# Editing a minibinder against isopentenyl-diphosphate delta-isomerase

The target is isopentenyl-diphosphate delta-isomerase from the Terrabacteria group.

Target sequence: MNQLILVDLLDREIGGAGKIEAHREGLLHRAFSVFICHDGQMLLQKRAYHKYHSGGLWTNACCSHPRQGEKLAAAVRERLRHELNIAPDTCRVTEIFDFVYFQKYGDHLFEYEYDHVFLADYGGALQANPDEIAAIRWVALEDLQADLLTRPQDYSAWFLIAAPKVLQFLMRAERPQAILG

Starting binder sequence: MSLRERARRYLERVLRAYYEEAYALAPPELREEVRRKYEERKRRLKRALSSADKAGMKEILAVAYYAAVPVINIEEIAEFKRELKELVEELER

Structure prediction before any mutation:
Amino acid sequence: MNQLILVDLLDREIGGAGKIEAHREGLLHRAFSVFICHDGQMLLQKRAYHKYHSGGLWTNACCSHPRQGEKLAAAVRERLRHELNIAPDTCRVTEIFDFVYFQKYGDHLFEYEYDHVFLADYGGALQANPDEIAAIRWVALEDLQADLLTRPQDYSAWFLIAAPKVLQFLMRAERPQAILG
Amino acid sequence: MSLRERARRYLERVLRAYYEEAYALAPPELREEVRRKYEERKRRLKRALSSADKAGMKEILAVAYYAAVPVINIEEIAEFKRELKELVEELER
């Protein structure tokens, strides 16, 4: 069954739902966001304009939600291949934190996600899938930090929540013993 | 200490962690407003927690934690998440 994994606030699986039902009813489901950084820059994608919501906004390298029976790590690797043509064994991802976000995008369109945030250091070949991505760019971390303050309207809602923490993680990694528990 | 009292202490610690970061980040002219809103929110949520059943307590604690995540630092996120999980598990017994 190609259903989303419904979860409670502790990320424990409690059932499944179809994509349309989950988003129409605002059901909390497992999801992930992948951030790719390399040489002091972060890879951003501009979402394709036809996407369910947030089309045309800048965001992290890719995101999606695993289906029932799919391991989170496998879903992450497959999404990187699908959206960016990154070979699964060439990009090592590490989960650095998770969070829950809720956003109403329309009268019958909600996102309620338990979002697992992954970070990868990857500077290899990639090719954006035009069905998913309108544009990509690499942005220096310092420039991104400033842009989030001055032009937040250019970014997806979850990116505004997650990116500052990813930036904090990256900057603390240059200091002693930043440990994610 | 009772489970409700542990929950109240957790709530206070999460709200304070949020407040300290929000206050530090706020422009000086807005800091008194940040303090006033923090005190009002703390009072309201503590009152709600004191009268809630176990399901309501779980929701209040989780919402407070996740509302703080955008603001508090990443080391604090890990600590508060672990404690939230422990409290929720005990509330569900």

Every structure, and every verdict on whether an edit strengthens, weakens or maintains binding, is computed rather than measured.

## Trial 1

Q: The starting binder has no reliable pose on the target, so E92, in its fourth helix, has no known partners. What does E92K do?

A: Predicted affinity falls. The edit reverses a charge near the binder's C-terminus, but the pose remains uncertain and no contact explains the loss.

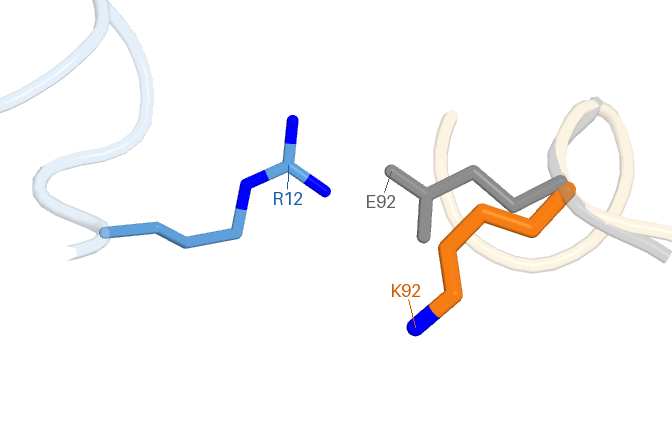
E92K near target R12, with the old binder laid onto the new pose; the old side chain is gray, the new one orange and target residues blue. These views use one predicted model apiece and draw its polar contacts as dashes; the text follows the consensus of the predictions, so the two can differ.

## Trial 2

Q: Binder L45 in helix 2 and I74 in helix 4 also lack assignable contacts. How does L45Y/I74P fare?

A: It ranks lower than the incumbent, still the starting design, and has no dependable pose. Proline restricts the backbone and tyrosine adds bulk, so either edit could be responsible.

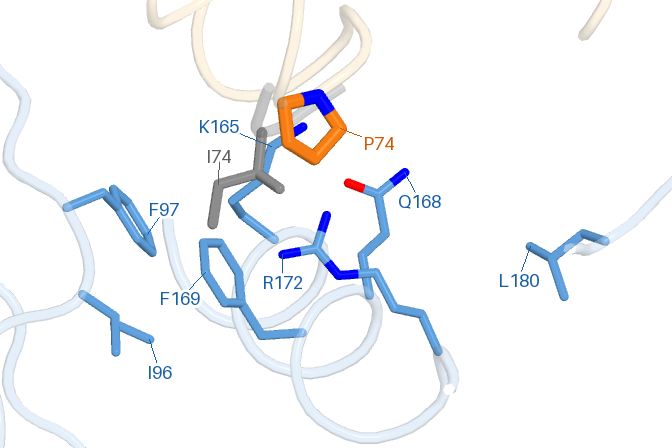
I74P among target I96, F97, K165, F169 and R172.

## Trial 3

Q: V71R puts a long, charged side chain in binder helix 3, replacing a valine whose partners are unknown. What follows?

A: The edit is predicted to be roughly neutral and is not kept. The binder's placement is still unresolved, so the structure cannot say why arginine is tolerated.

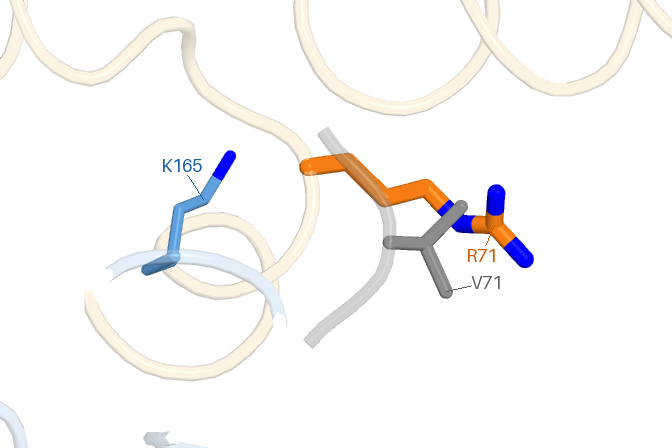
V71R beside target K165.

## Trial 4

Q: I74V/I77V trims a carbon from each of two isoleucines in binder helix 4, neither with established contacts. How does it compare?

A: The pair is computed to be unfavorable. No trustworthy pose emerges, and the effects of the two edits cannot be separated.

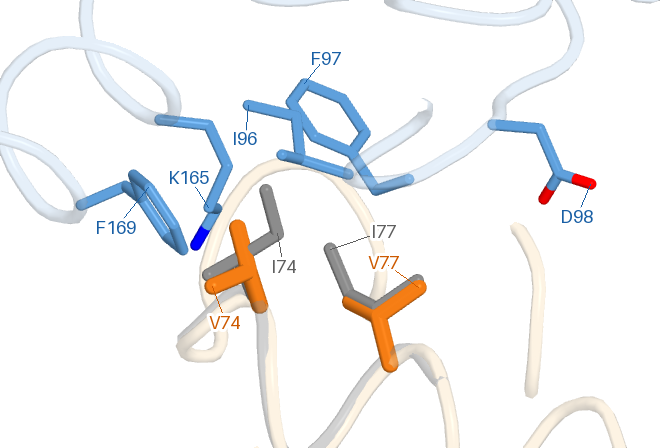
I74V/I77V near target I96, F97, D98, K165 and F169, with the old binder superimposed on the new pose.

## Trial 5

Q: Binder K81, in helix 4, has no defined partner in the incumbent. What is the effect of K81F?

A: The variant is predicted to bind worse. An aromatic ring replaces a flexible, positive side chain, but without a settled pose the cause stays open.

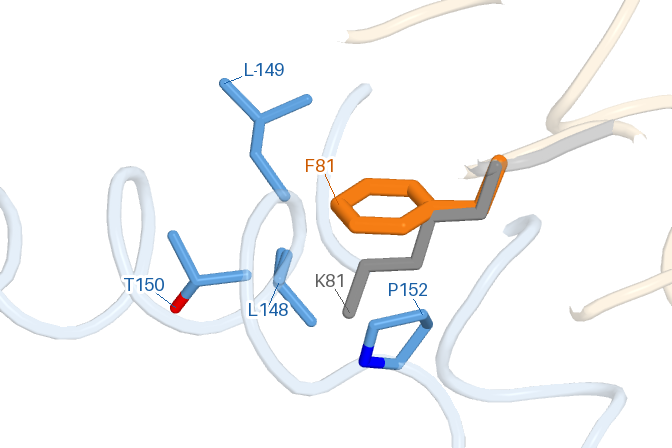
K81F near target L148, L149, T150 and P152, with the old binder overlaid on the new pose.

## Trial 6

Q: E92P changes the glutamate at the end of binder helix 4, whose contacts remain unknown. How does proline do there?

A: It is predicted to be deleterious, and the docking stays ambiguous. Both lysine and proline remove a negative charge, which suggests that the glutamate itself is useful.

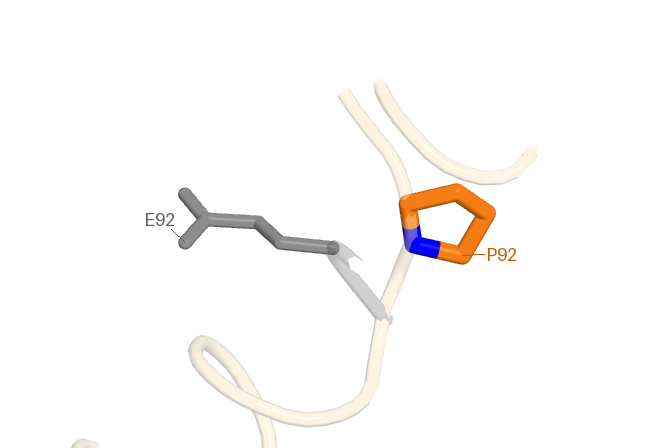
E92P, with the old binder laid onto the new pose and no target residue close enough to draw.

## Trial 7

Q: I74Q/K81A makes one site in binder helix 4 polar and shortens another. Neither original residue has reliable contacts. What happens?

A: The design ranks lower. It cannot be placed firmly on the target, and the loss cannot be assigned to either edit.

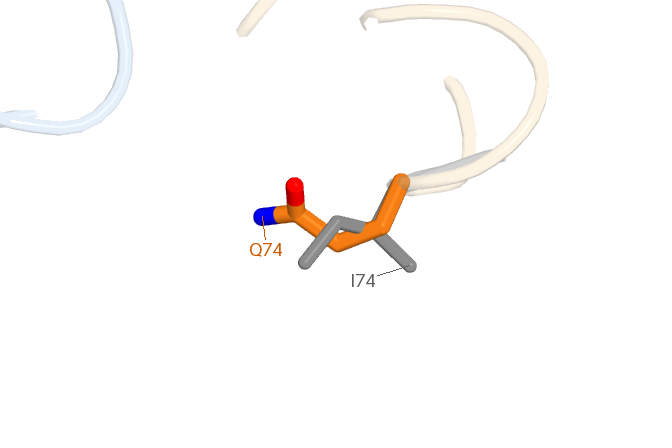
I74Q, with the old binder superimposed on the new pose and no target residue within drawing range.

## Trial 8

Q: Y66M/K81R removes a ring from binder helix 3 and exchanges one positive residue for another in helix 4, both at sites with undetermined partners. What is the result?

A: Predicted affinity falls, leaving the starting design as the incumbent. There is again no credible interface from which to read a reason.

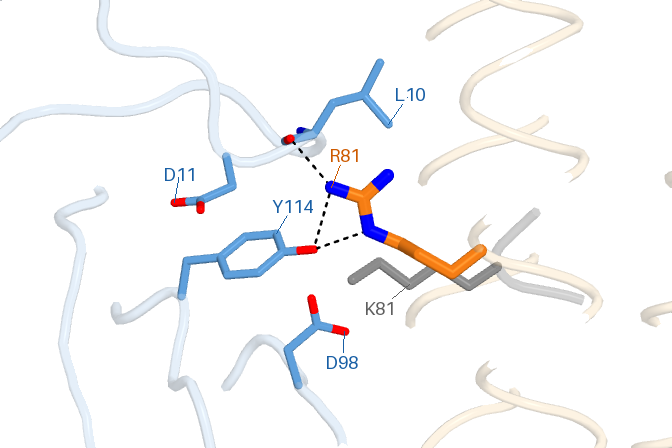
K81R with target L10, D11, D98 and Y114.

## Trial 9

Q: I77Q/K85R introduces an amide and a guanidinium group into binder helix 4, where the old residues have no assignable contacts. How does it fare?

A: It is predicted to bind better and becomes the incumbent. The binder now has a well-defined pose. Its Q77 hydrogen-bonds to target K165 and the backbone of target D98, while its R85 hydrogen-bonds to the backbone of target L10.

Glutamine can both donate and accept hydrogen bonds, which an isoleucine side chain cannot. Together the edits may fasten helix 4 at two places, though neither is tested alone.

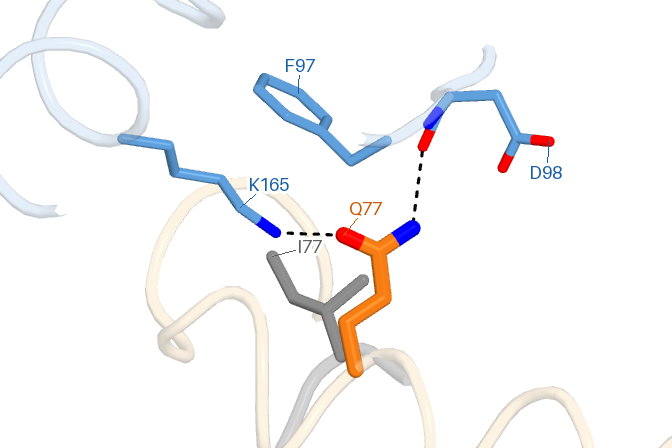
I77Q with target F97, D98 and K165.

## Trial 10

Q: Binder N73, in a loop, only grazes target K165, Q168 and R172, while binder Q77 bonds to target D98 and K165. What does N73D/Q77S do?

A: The combination is computed to be unfavorable. Binder D73 rests against target R172 and forms a salt bridge with it, and binder V69 gains contact with target K165. Binder S77, however, merely brushes that lysine. Serine is probably too short to make glutamine's hydrogen bonds, and their loss may outweigh the new salt bridge, although the pair does not isolate this.

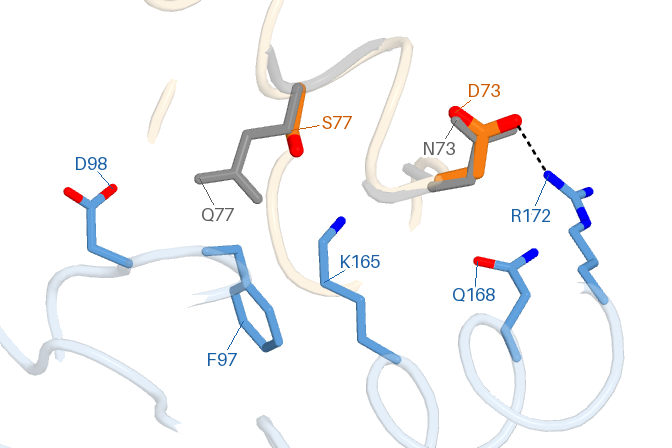
N73D/Q77S with target F97, D98, K165, Q168 and R172.

## Trial 11

Q: P70, in binder helix 3, sits against target I161. How does P70Y compare?

A: It ranks lower. The tyrosine still meets target I161, adds packing against target F99 and hydrogen-bonds to the backbone of target V100, so the contacts do not explain the result. One possibility is that proline's rigid ring helps shape the end of the helix.

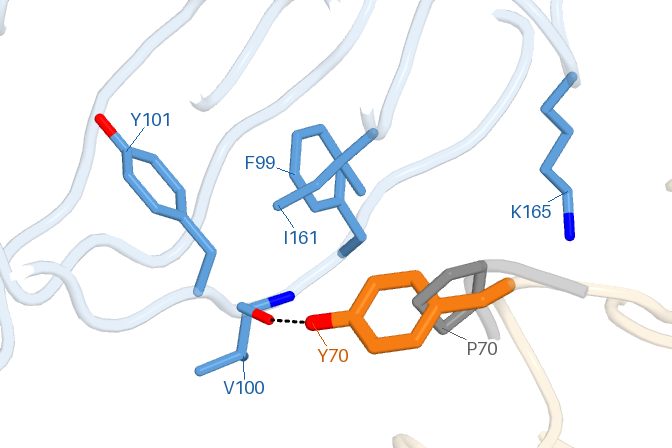
P70Y with target F99, V100, Y101, I161 and K165.

## Trial 12

Q: From helix 4, binder Q77 links the target's D98 backbone and K165 through hydrogen bonds. What comes of Q77Y?

A: The edit is predicted to be deleterious, and the binder's pose becomes uncertain again. A bulky, rigid ring probably cannot reproduce the amide's geometry. Designs with isoleucine or serine here also trail the incumbent, consistent with a site that needs both polarity and a suitable length.

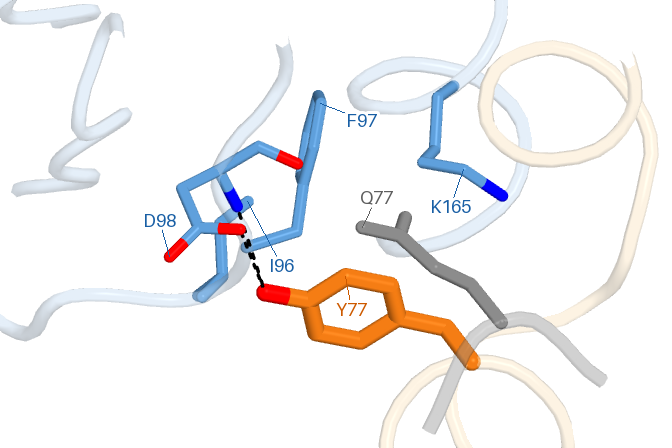
Q77Y with target I96, F97, D98 and K165.

## Trial 13

Q: Binder I74, at the start of helix 4, lies against target I96, F97, K165 and F169. What does I74V do on its own?

A: Predicted affinity rises, and the edit joins I77Q/K85R in the incumbent. Valine keeps contact with target K165 and F169 but loses I96 and F97. Elsewhere, binder E21 gains a salt bridge with target R175.

The smaller side chain may let the helix settle more comfortably. The same edit is part of the unfavorable pair in trial 4, where the accompanying I77V or the absence of binder Q77 and R85 could account for the difference.

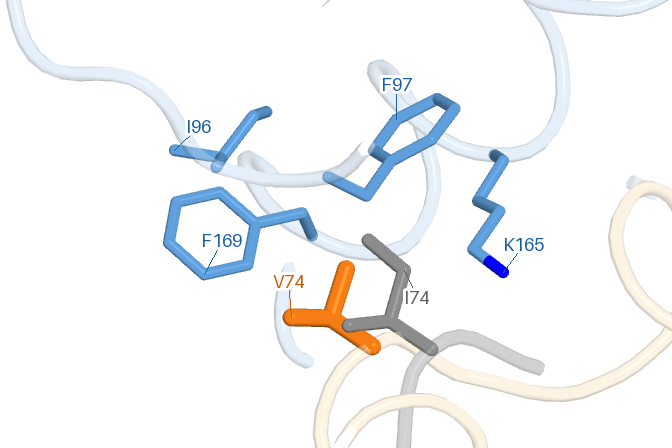
I74V with target I96, F97, K165 and F169.

## Trial 14

Q: Y66, in binder helix 3, packs against target L9, F99, V100 and Y114, and hydrogen-bonds to the target's Y114 and L9 backbone. What is the effect of Y66H?

A: The design ranks far higher and takes over as the incumbent. Histidine retains the backbone bond and the packing with target L9, V100 and Y114, but gives up the F99 contact and the bond to Y114. Binder V74 now reaches target F97, while the salt bridge from binder E21 to target R175 disappears.

These contacts alone do not explain so large a gain. A smaller ring that still hydrogen-bonds may fit this patch with less crowding.

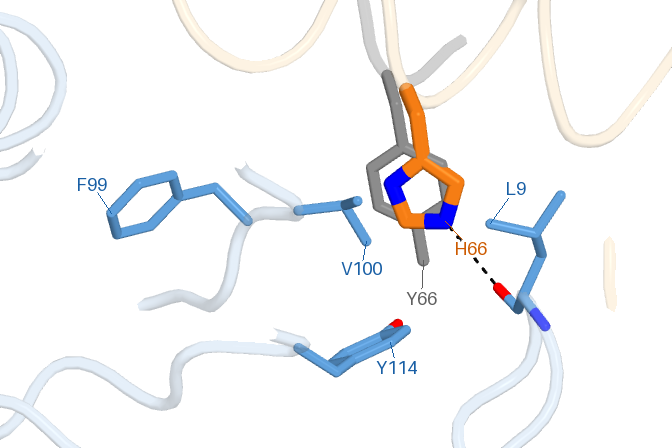
Y66H with target L9, F99, V100 and Y114.

## Trial 15

Q: V69, in binder helix 3, touches target F99, and its backbone hydrogen-bonds to target K165. How does V69Y fare?

A: Predicted affinity falls sharply, so the incumbent stands. Tyrosine keeps both interactions, reaches target I161 and bonds to the backbone of target V100. Meanwhile binder P70 loses its contact with target I161, and binder Q77 loses a hydrogen bond to target D98. The large ring seems to make its contacts by displacing more useful ones.

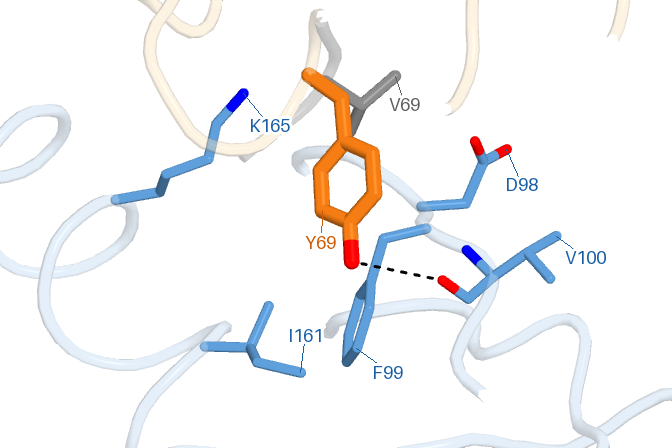
V69Y with target D98, F99, V100, I161 and K165.

## The final design and what the target wants

The best design is that of trial 14, carrying Y66H/I74V/I77Q/K85R. It is predicted to bind far better than the start, with a confidently modelled interface.

Final binder sequence: MSLRERARRYLERVLRAYYEEAYALAPPELREEVRRKYEERKRRLKRALSSADKAGMKEILAVAYHAAVPVINVEEQAEFKRELRELVEELER

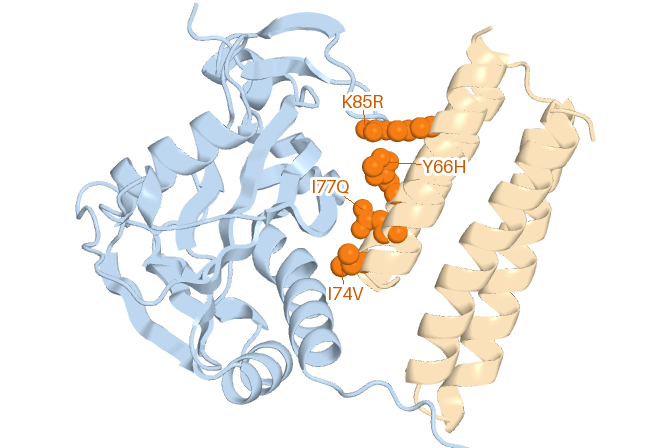
The whole final complex, with the target pale blue, the binder pale orange and the side chains that differ from the start as orange spheres.

The predictions favor an interface carried by binder helices 3 and 4, with compact side chains against the target's hydrophobic residues. Binder H66 suits target L9, V100 and Y114, binder V69 and P70 cover target F99 and I161, and binder V74 fits against target F97, K165 and F169. Binder A62, L84 and V88 add packing on target L9 and L10, though no edit tests them.

Among polar residues, the predictions favor glutamine at binder position 77, bridging target D98 and K165, together with arginine at 85, reaching the backbone of target L10. The binder's backbone at V69 and I72 also holds target K165. Salt bridges join binder E75, K81 and E92 to target R172, D98 and R12, respectively. The last two may explain the early losses at positions 81 and 92, although those designs have no reliable pose and K81R, tested only alongside Y66M, preserves the charge.

The predictions argue against replacing binder K81 or E92, shortening Q77, or placing tyrosine at binder positions 69, 70 or 77. On this surface they tend to favor a modest side chain that preserves the surrounding interactions over a larger one that touches more of the target.